The target is the Activator of Hsp90 ATPase homologue 1/2-like C-terminal domain-containing protein from Gammaproteobacteria.

Target sequence: MKPHTFTIQIDQPVAVVFNTLTDQSVFPEWVKAWGEGMVCEGEWAQGAHVSFFDRKQGGTKVIIDELVPNVLIKARHIAMVGPDNVEVEQMDATMAKWIGTLEEYYFTADTDSQTTLKVVMVADESFKEMMDLWPQALKYLKEICEAT

Starting minibinder, the first reference: DREEEREEMRERYESRREEVDRASDRNDDSGDPDVKALIYAAFFFLGMYMAVYRAFEISGDPPLDRLEEIDERMKELLEELRRR

Nothing here was tested at the bench: the structures and the effects on binding are all a model's predictions.

What happens when two small alanines on the binder's helix 2 grow, through A41L and A55F together? In the reference, A41 only grazes the target's D92 and M95, while A55 packs against the target's E129.

Predicted binding is greatly reduced, so the reference stays. L41 now packs firmly on D92 and M95, and F55 reaches both E129 and D132. The binder's F44, however, loses its contact with the target's F127. The added bulk may disturb a neighbor that was already well placed, though the pair doesn't show which swap is to blame.

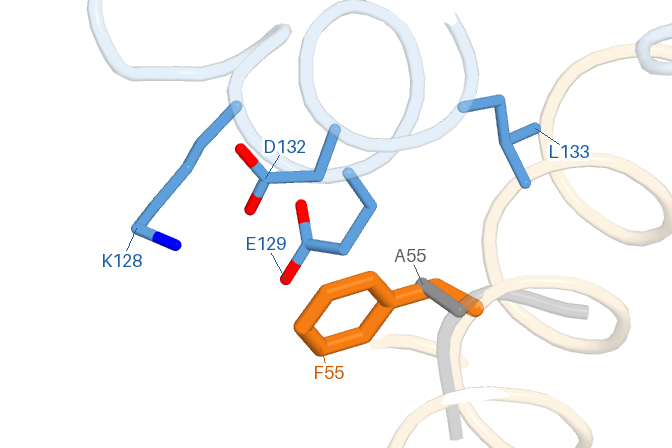
Close-up of A55F, with the old side chain in gray, the new one in orange and the target's K128, E129, D132 and L133 in blue. Here and below, any dashes link polar atoms that lie close in one sampled model; the description keeps to bonds found in a majority of the models.

Can a larger aromatic ring and a smaller basic group do the work of Y40 and R73? The swaps are Y40W on helix 2 and R73H on helix 3. Y40 packs on the target's G82, P83 and V88; R73 forms a salt bridge with the target's D92.

The pair is predicted to be very harmful, and the reference is kept. W40 touches more of the target, adding Q57, G58 and M95, but H73 keeps only an H-bond to D92, and F44 loses T94. Histidine is often uncharged near neutral pH, so a weaker charge pairing may be part of the cost.

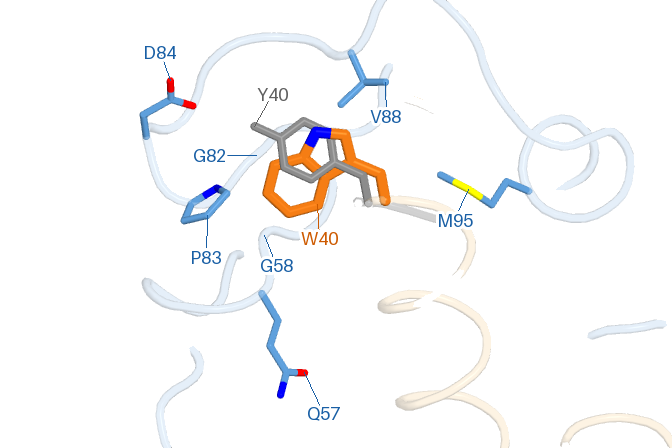
Close-up of Y40W, with the target's Q57, G58, G82, P83, D84, V88 and M95.

Does helix 2 tolerate P33Y at its start and A51E further along? P33 barely meets the target's Q90, and A51 packs on the target's M130.

It seems so: predicted binding is unchanged, and with no gain the reference stays. Y33 packs on the target's E89, while E51 keeps M130 and adds W34 and L133. The carbon portion of glutamate's side chain can still lie against nonpolar neighbors, which may be why the charge does no visible damage.

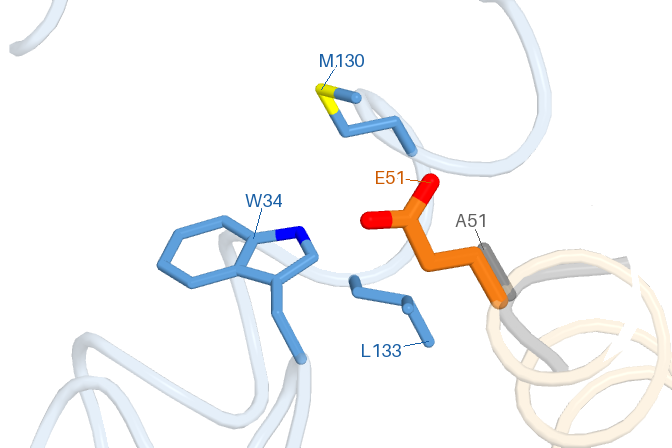
Close-up of A51E, with the target's W34, M130 and L133.

What if the bulk near the target's D92 is redistributed, with A41I adding some and F45L removing an aromatic ring? A41 again only grazes D92 and M95, whereas F45 packs on D92 and T94.

This variant is predicted to be harmful, and it is not carried forward. I41 packs on D92 and M95, but L45 merely brushes D92 and no longer holds T94, a contact that the binder's M48 picks up instead. Leucine lacks phenylalanine's broad, flat ring, a plausible reason for the loss, although A41I may contribute.

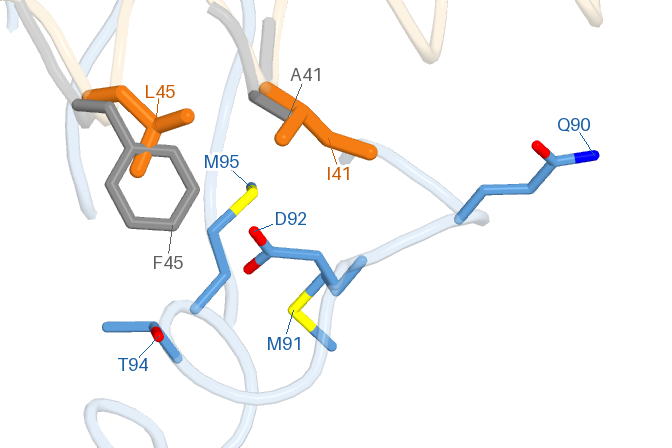
Close-up of A41I and F45L, with the target's Q90, M91, D92, T94 and M95.

Could position 40 use a long, charged side chain, and position 55 a modest nonpolar one? The swaps are Y40R and A55V. Y40 packs on the target's G82, P83 and V88, and A55 on its E129.

Predicted binding is improved, and this variant becomes the new reference. R40 makes side-chain H-bonds to the backbone of the target's G59 and V81 and packs on G58, G59 and V88. V55 keeps E129 and adds L133. Arginine is well suited to H-bonding with exposed backbone, which may help here, but the two swaps' shares cannot be separated.

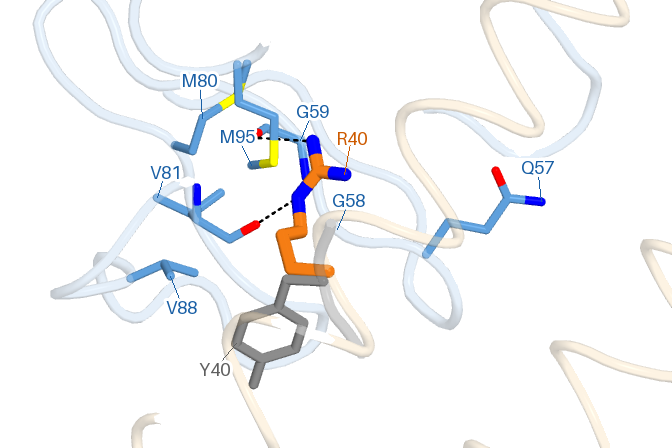
Close-up of Y40R, with the target's Q57, G58, G59, M80, V81, V88 and M95.

Is there room for a bigger ring at position 44? F44W is tried with A51V, both on helix 2. F44 sits among the target's M80, T94, M95 and F127; A51 packs on the target's E129 and M130.

The answer is a predicted reduction in binding, and the reference holds. W44 touches the same four residues, and V51 even adds L133, but R54 loses its H-bond to the backbone of the target's K32. Tryptophan's extra size may strain a site that phenylalanine already fills, though A51V could also matter.

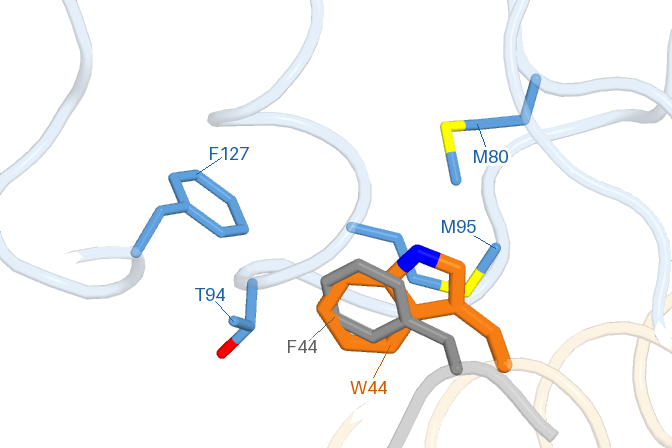
Close-up of F44W, with the target's M80, T94, M95 and F127.

How much can one added hydroxyl matter at that same position? F44Y comes with D25S on helix 1. F44 has its four contacts, and D25 has no steady contact with the target.

A great deal, perhaps: predicted binding is much reduced, and the variant is dropped. Y44 packs only on M95, and R40 loses G58 along with its H-bonds to the backbone of G59 and V81. The likely difficulty is a polar hydroxyl in largely nonpolar surroundings. D25S looks the less likely cause, as neither residue touches the target, but it isn't ruled out.

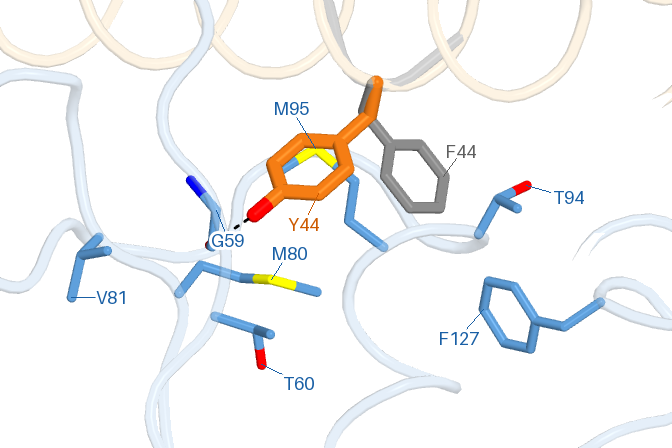
Close-up of F44Y, with the target's G59, T60, M80, V81, T94, M95 and F127.

Can swaps away from the main contacts change anything? R6L lies on helix 1 and P63L in a loop, and neither original residue steadily touches the target.

The pair is predicted to be helpful, and it is carried forward as the new reference. Yet L6 still makes no steady contact, L63 only skims the target's E129, and A51 loses E129. The contacts don't explain the gain.

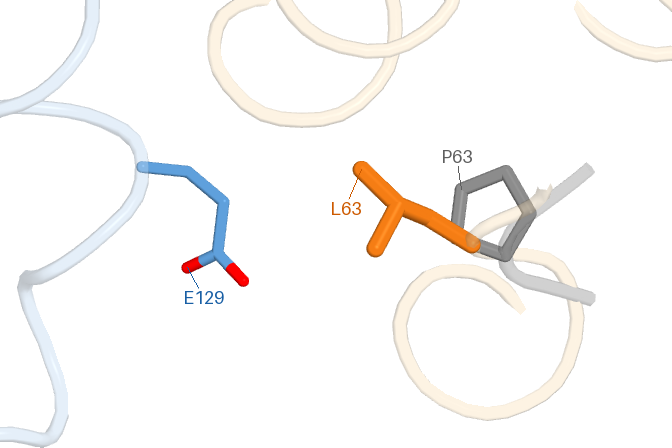
Close-up of P63L, with the target's E129.

What does helix 3 lose with R66I, made alongside R17Y on helix 1? R66 forms a salt bridge with the target's E129 and an H-bond to the backbone of its S126. R17 barely reaches the target's Q57.

Predicted binding falls sharply, and the reference remains. The model can't place this variant with confidence, so its new contacts can't be read. Isoleucine can form neither the salt bridge nor the side-chain H-bond, a likely contributor, with R17Y's share unknown.

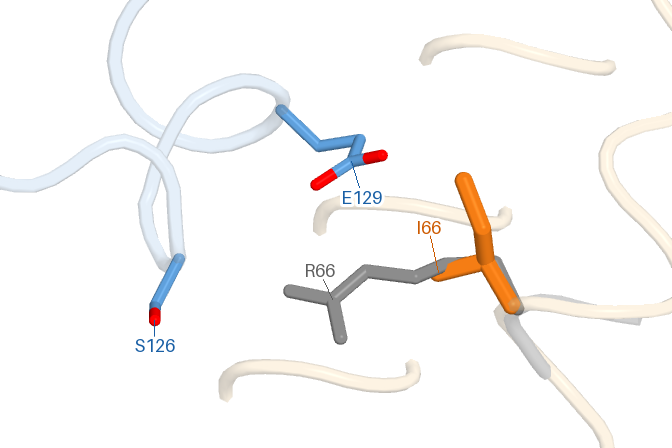
Close-up of R66I, laid onto the earlier design's pose, with the target's S126 and E129.

Does another arginine on helix 2 help? G47R is paired with D61E in a loop. G47 only just meets the target's M130, and D61 has no steady contact.

Predicted binding is unchanged, so the reference stays. R47 packs on the target's M38 and M130 and H-bonds to the backbone of G58, while E61 grazes K128. Elsewhere, D34 loses its H-bond to Q90, and R40 loses G58 and the backbone of G59. Gains and losses may roughly cancel.

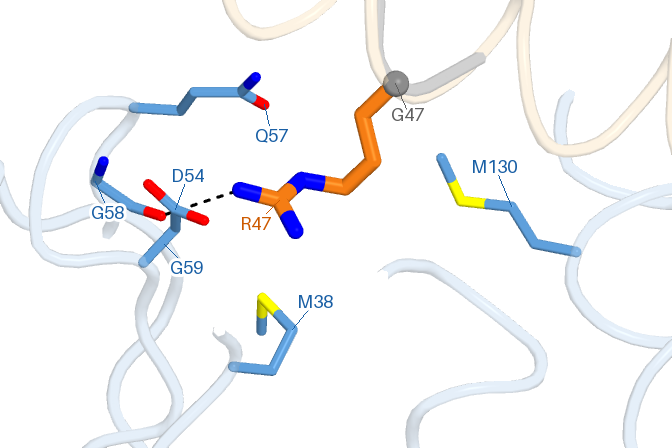
Close-up of G47R, with the target's M38, D54, Q57, G58, G59 and M130.

Can a shorter polar side chain replace R54? The swaps are R54N and P33K, both on helix 2. R54 H-bonds to the backbone of the target's K32 and A33 and packs on L133; P33 just brushes E89 and Q90.

The variant is predicted to be very harmful and goes no further. Neither N54 nor K33 has a steady target contact. Asparagine is probably too short to reach what arginine reached, though P33K was not tested separately.

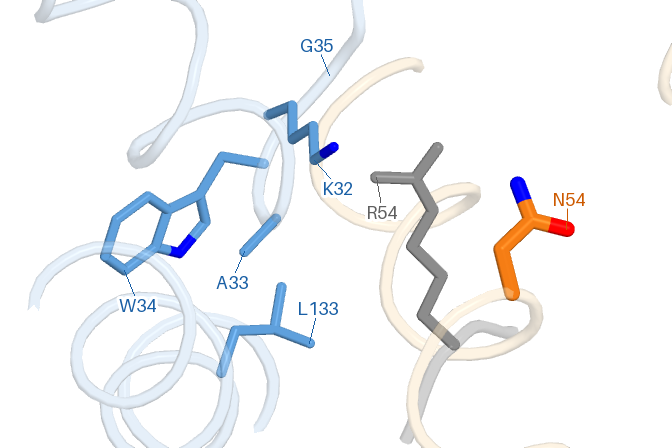
Close-up of R54N, with the target's K32, A33, W34, G35 and L133.

If a ring matters at position 44, will a nonpolar side chain without one do? F44L is joined by A37Q. F44 still packs on M80, T94, M95 and F127, and A37 on the target's Q90.

Predicted binding is much reduced, and the reference survives. L44 holds M80 and M95 but trades T94 and F127 for G58 and G59. Q37 gains H-bonds to the backbone of E87 and E89, while R40 shifts to a salt bridge with the target's D84. The missing aromatic ring may be costly, but A37Q clouds the comparison.

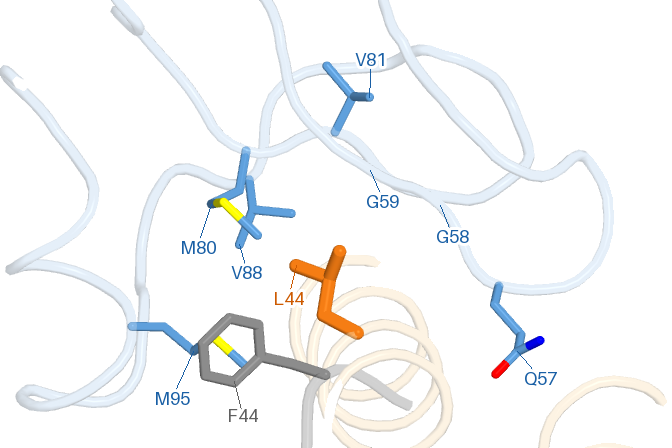
Close-up of F44L, with the target's Q57, G58, G59, M80, V81, V88 and M95.

What follows from trimming helix 2 with A41G and F43I? A41 grazes D92 and M95, and F43 packs on the target's Q57.

Predicted binding is reduced, and the reference is retained. I43 still packs on Q57 and G41 still grazes M95, but D34 loses Q90 and R40 loses G58 and the backbone of G59. Glycine makes helices more flexible, which might loosen these neighbors; F43I remains a possible cause too.

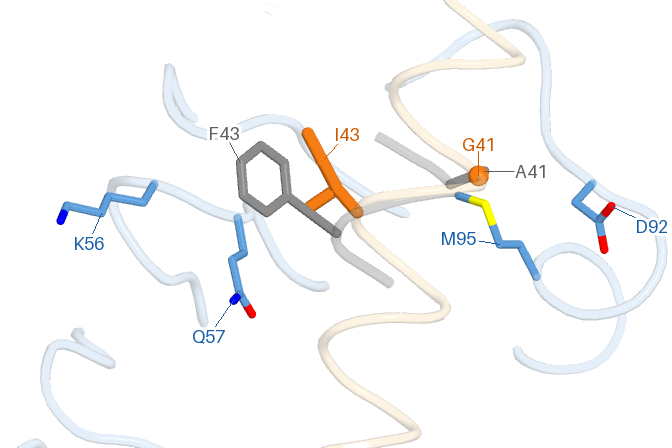
Close-up of F43I and A41G, with the target's K56, Q57, D92 and M95.

Would tyrosine serve again at position 40, now with histidine at 45? The swaps are R40Y and F45H. R40 H-bonds to the backbone of Q57, G59 and V81 and packs on G58 and V88; F45 packs on D92 and T94.

Together they are predicted to be harmless, and the reference is unchanged. Y40 packs on G82, P83 and V88, H45 keeps T94, and M48 gains T94 and F127. These packing contacts may make up for the lost H-bonds.

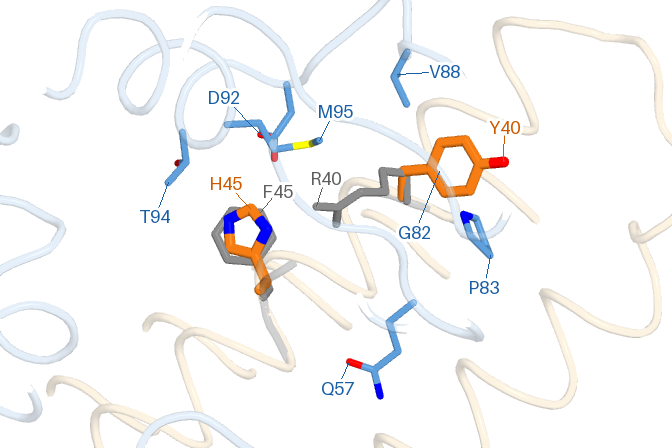
Close-up of R40Y and F45H, with the target's Q57, G82, P83, V88, D92, T94 and M95.

Can position 44 carry a charge while position 54 gives one up? This variant combines F44R and R54M. F44 packs on M80, T94, M95 and F127; R54 holds the backbone of K32 and A33 and packs on L133.

Predicted binding drops steeply, and the reference stands. No reliable placement emerges, so the new contacts are unknown. A charge is a poor match for the mostly nonpolar site around F44, and that may be one cause, with R54M possibly another.

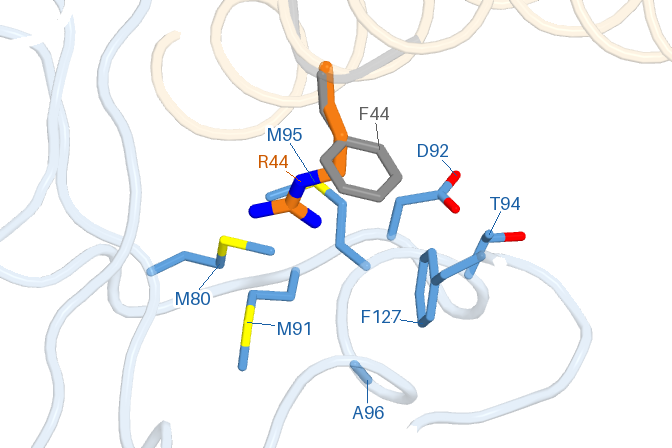
Close-up of F44R, laid onto the earlier design's pose, with the target's M80, M91, D92, T94, M95, A96 and F127.

Is any positive charge enough at position 40? R40K is made with R17A. R40 has its three backbone H-bonds and its packing on G58 and V88, while R17 barely touches Q57.

Predicted binding is reduced, so the reference is not replaced. K40 keeps the H-bond to the backbone of Q57 but loses those to G59 and V81, even as it adds M95; D21 gains a salt bridge with K56. Lysine has fewer groups for H-bonding than arginine, a likely handicap, though R17A may play a part.

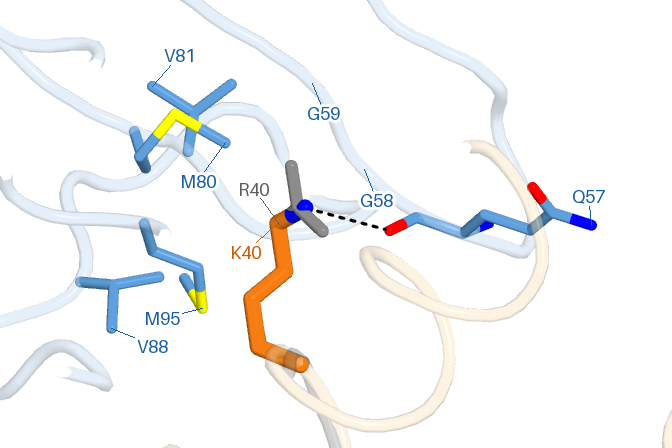
Close-up of R40K, with the target's Q57, G58, G59, M80, V81, V88 and M95.

The best design by prediction is therefore the last reference, which is the starting binder with R6L, Y40R, A55V and P63L.

Final sequence: DREEELEEMRERYESRREEVDRASDRNDDSGDPDVKALIRAAFFFLGMYMAVYRVFEISGDPLLDRLEEIDERMKELLEELRRR

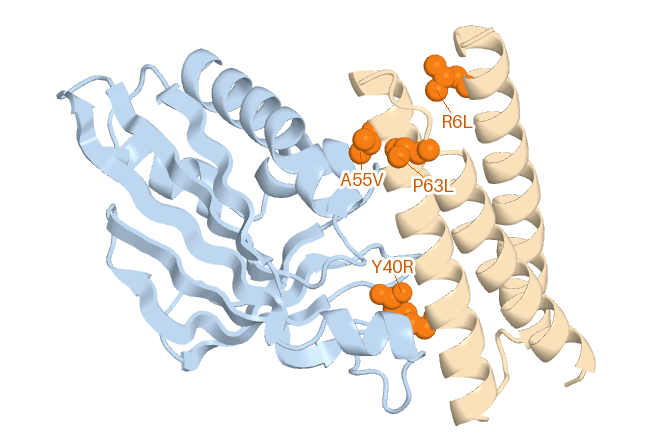
The whole final complex, with the target in pale blue, the binder in pale orange and the side chains that differ from the start as orange spheres.

The predictions favor a binder whose helix 2 sets phenylalanine at position 44 among the target's M80, T94, M95 and F127. Tryptophan, tyrosine, leucine and arginine there all came with losses, though always beside a second swap. Arginine is favored at 54, for the backbone of K32 and A33, and at 66, for E129 and the backbone of S126; each replacement came in a variant that fared much worse. Position 40 is more forgiving: arginine appears in the best design, but tyrosine, paired with F45H, matched it, while tryptophan and lysine came in weaker variants. At 55, valine came with a gain and phenylalanine with a large loss, so modest bulk looks safer. Alanine at 41 is best left alone, since leucine, isoleucine and glycine all appeared in weaker variants. What to avoid, then, is polarity or charge at 44, loss of the arginines at 54 and 66, and heavy bulk at 55, bearing in mind that paired swaps leave each single effect uncertain.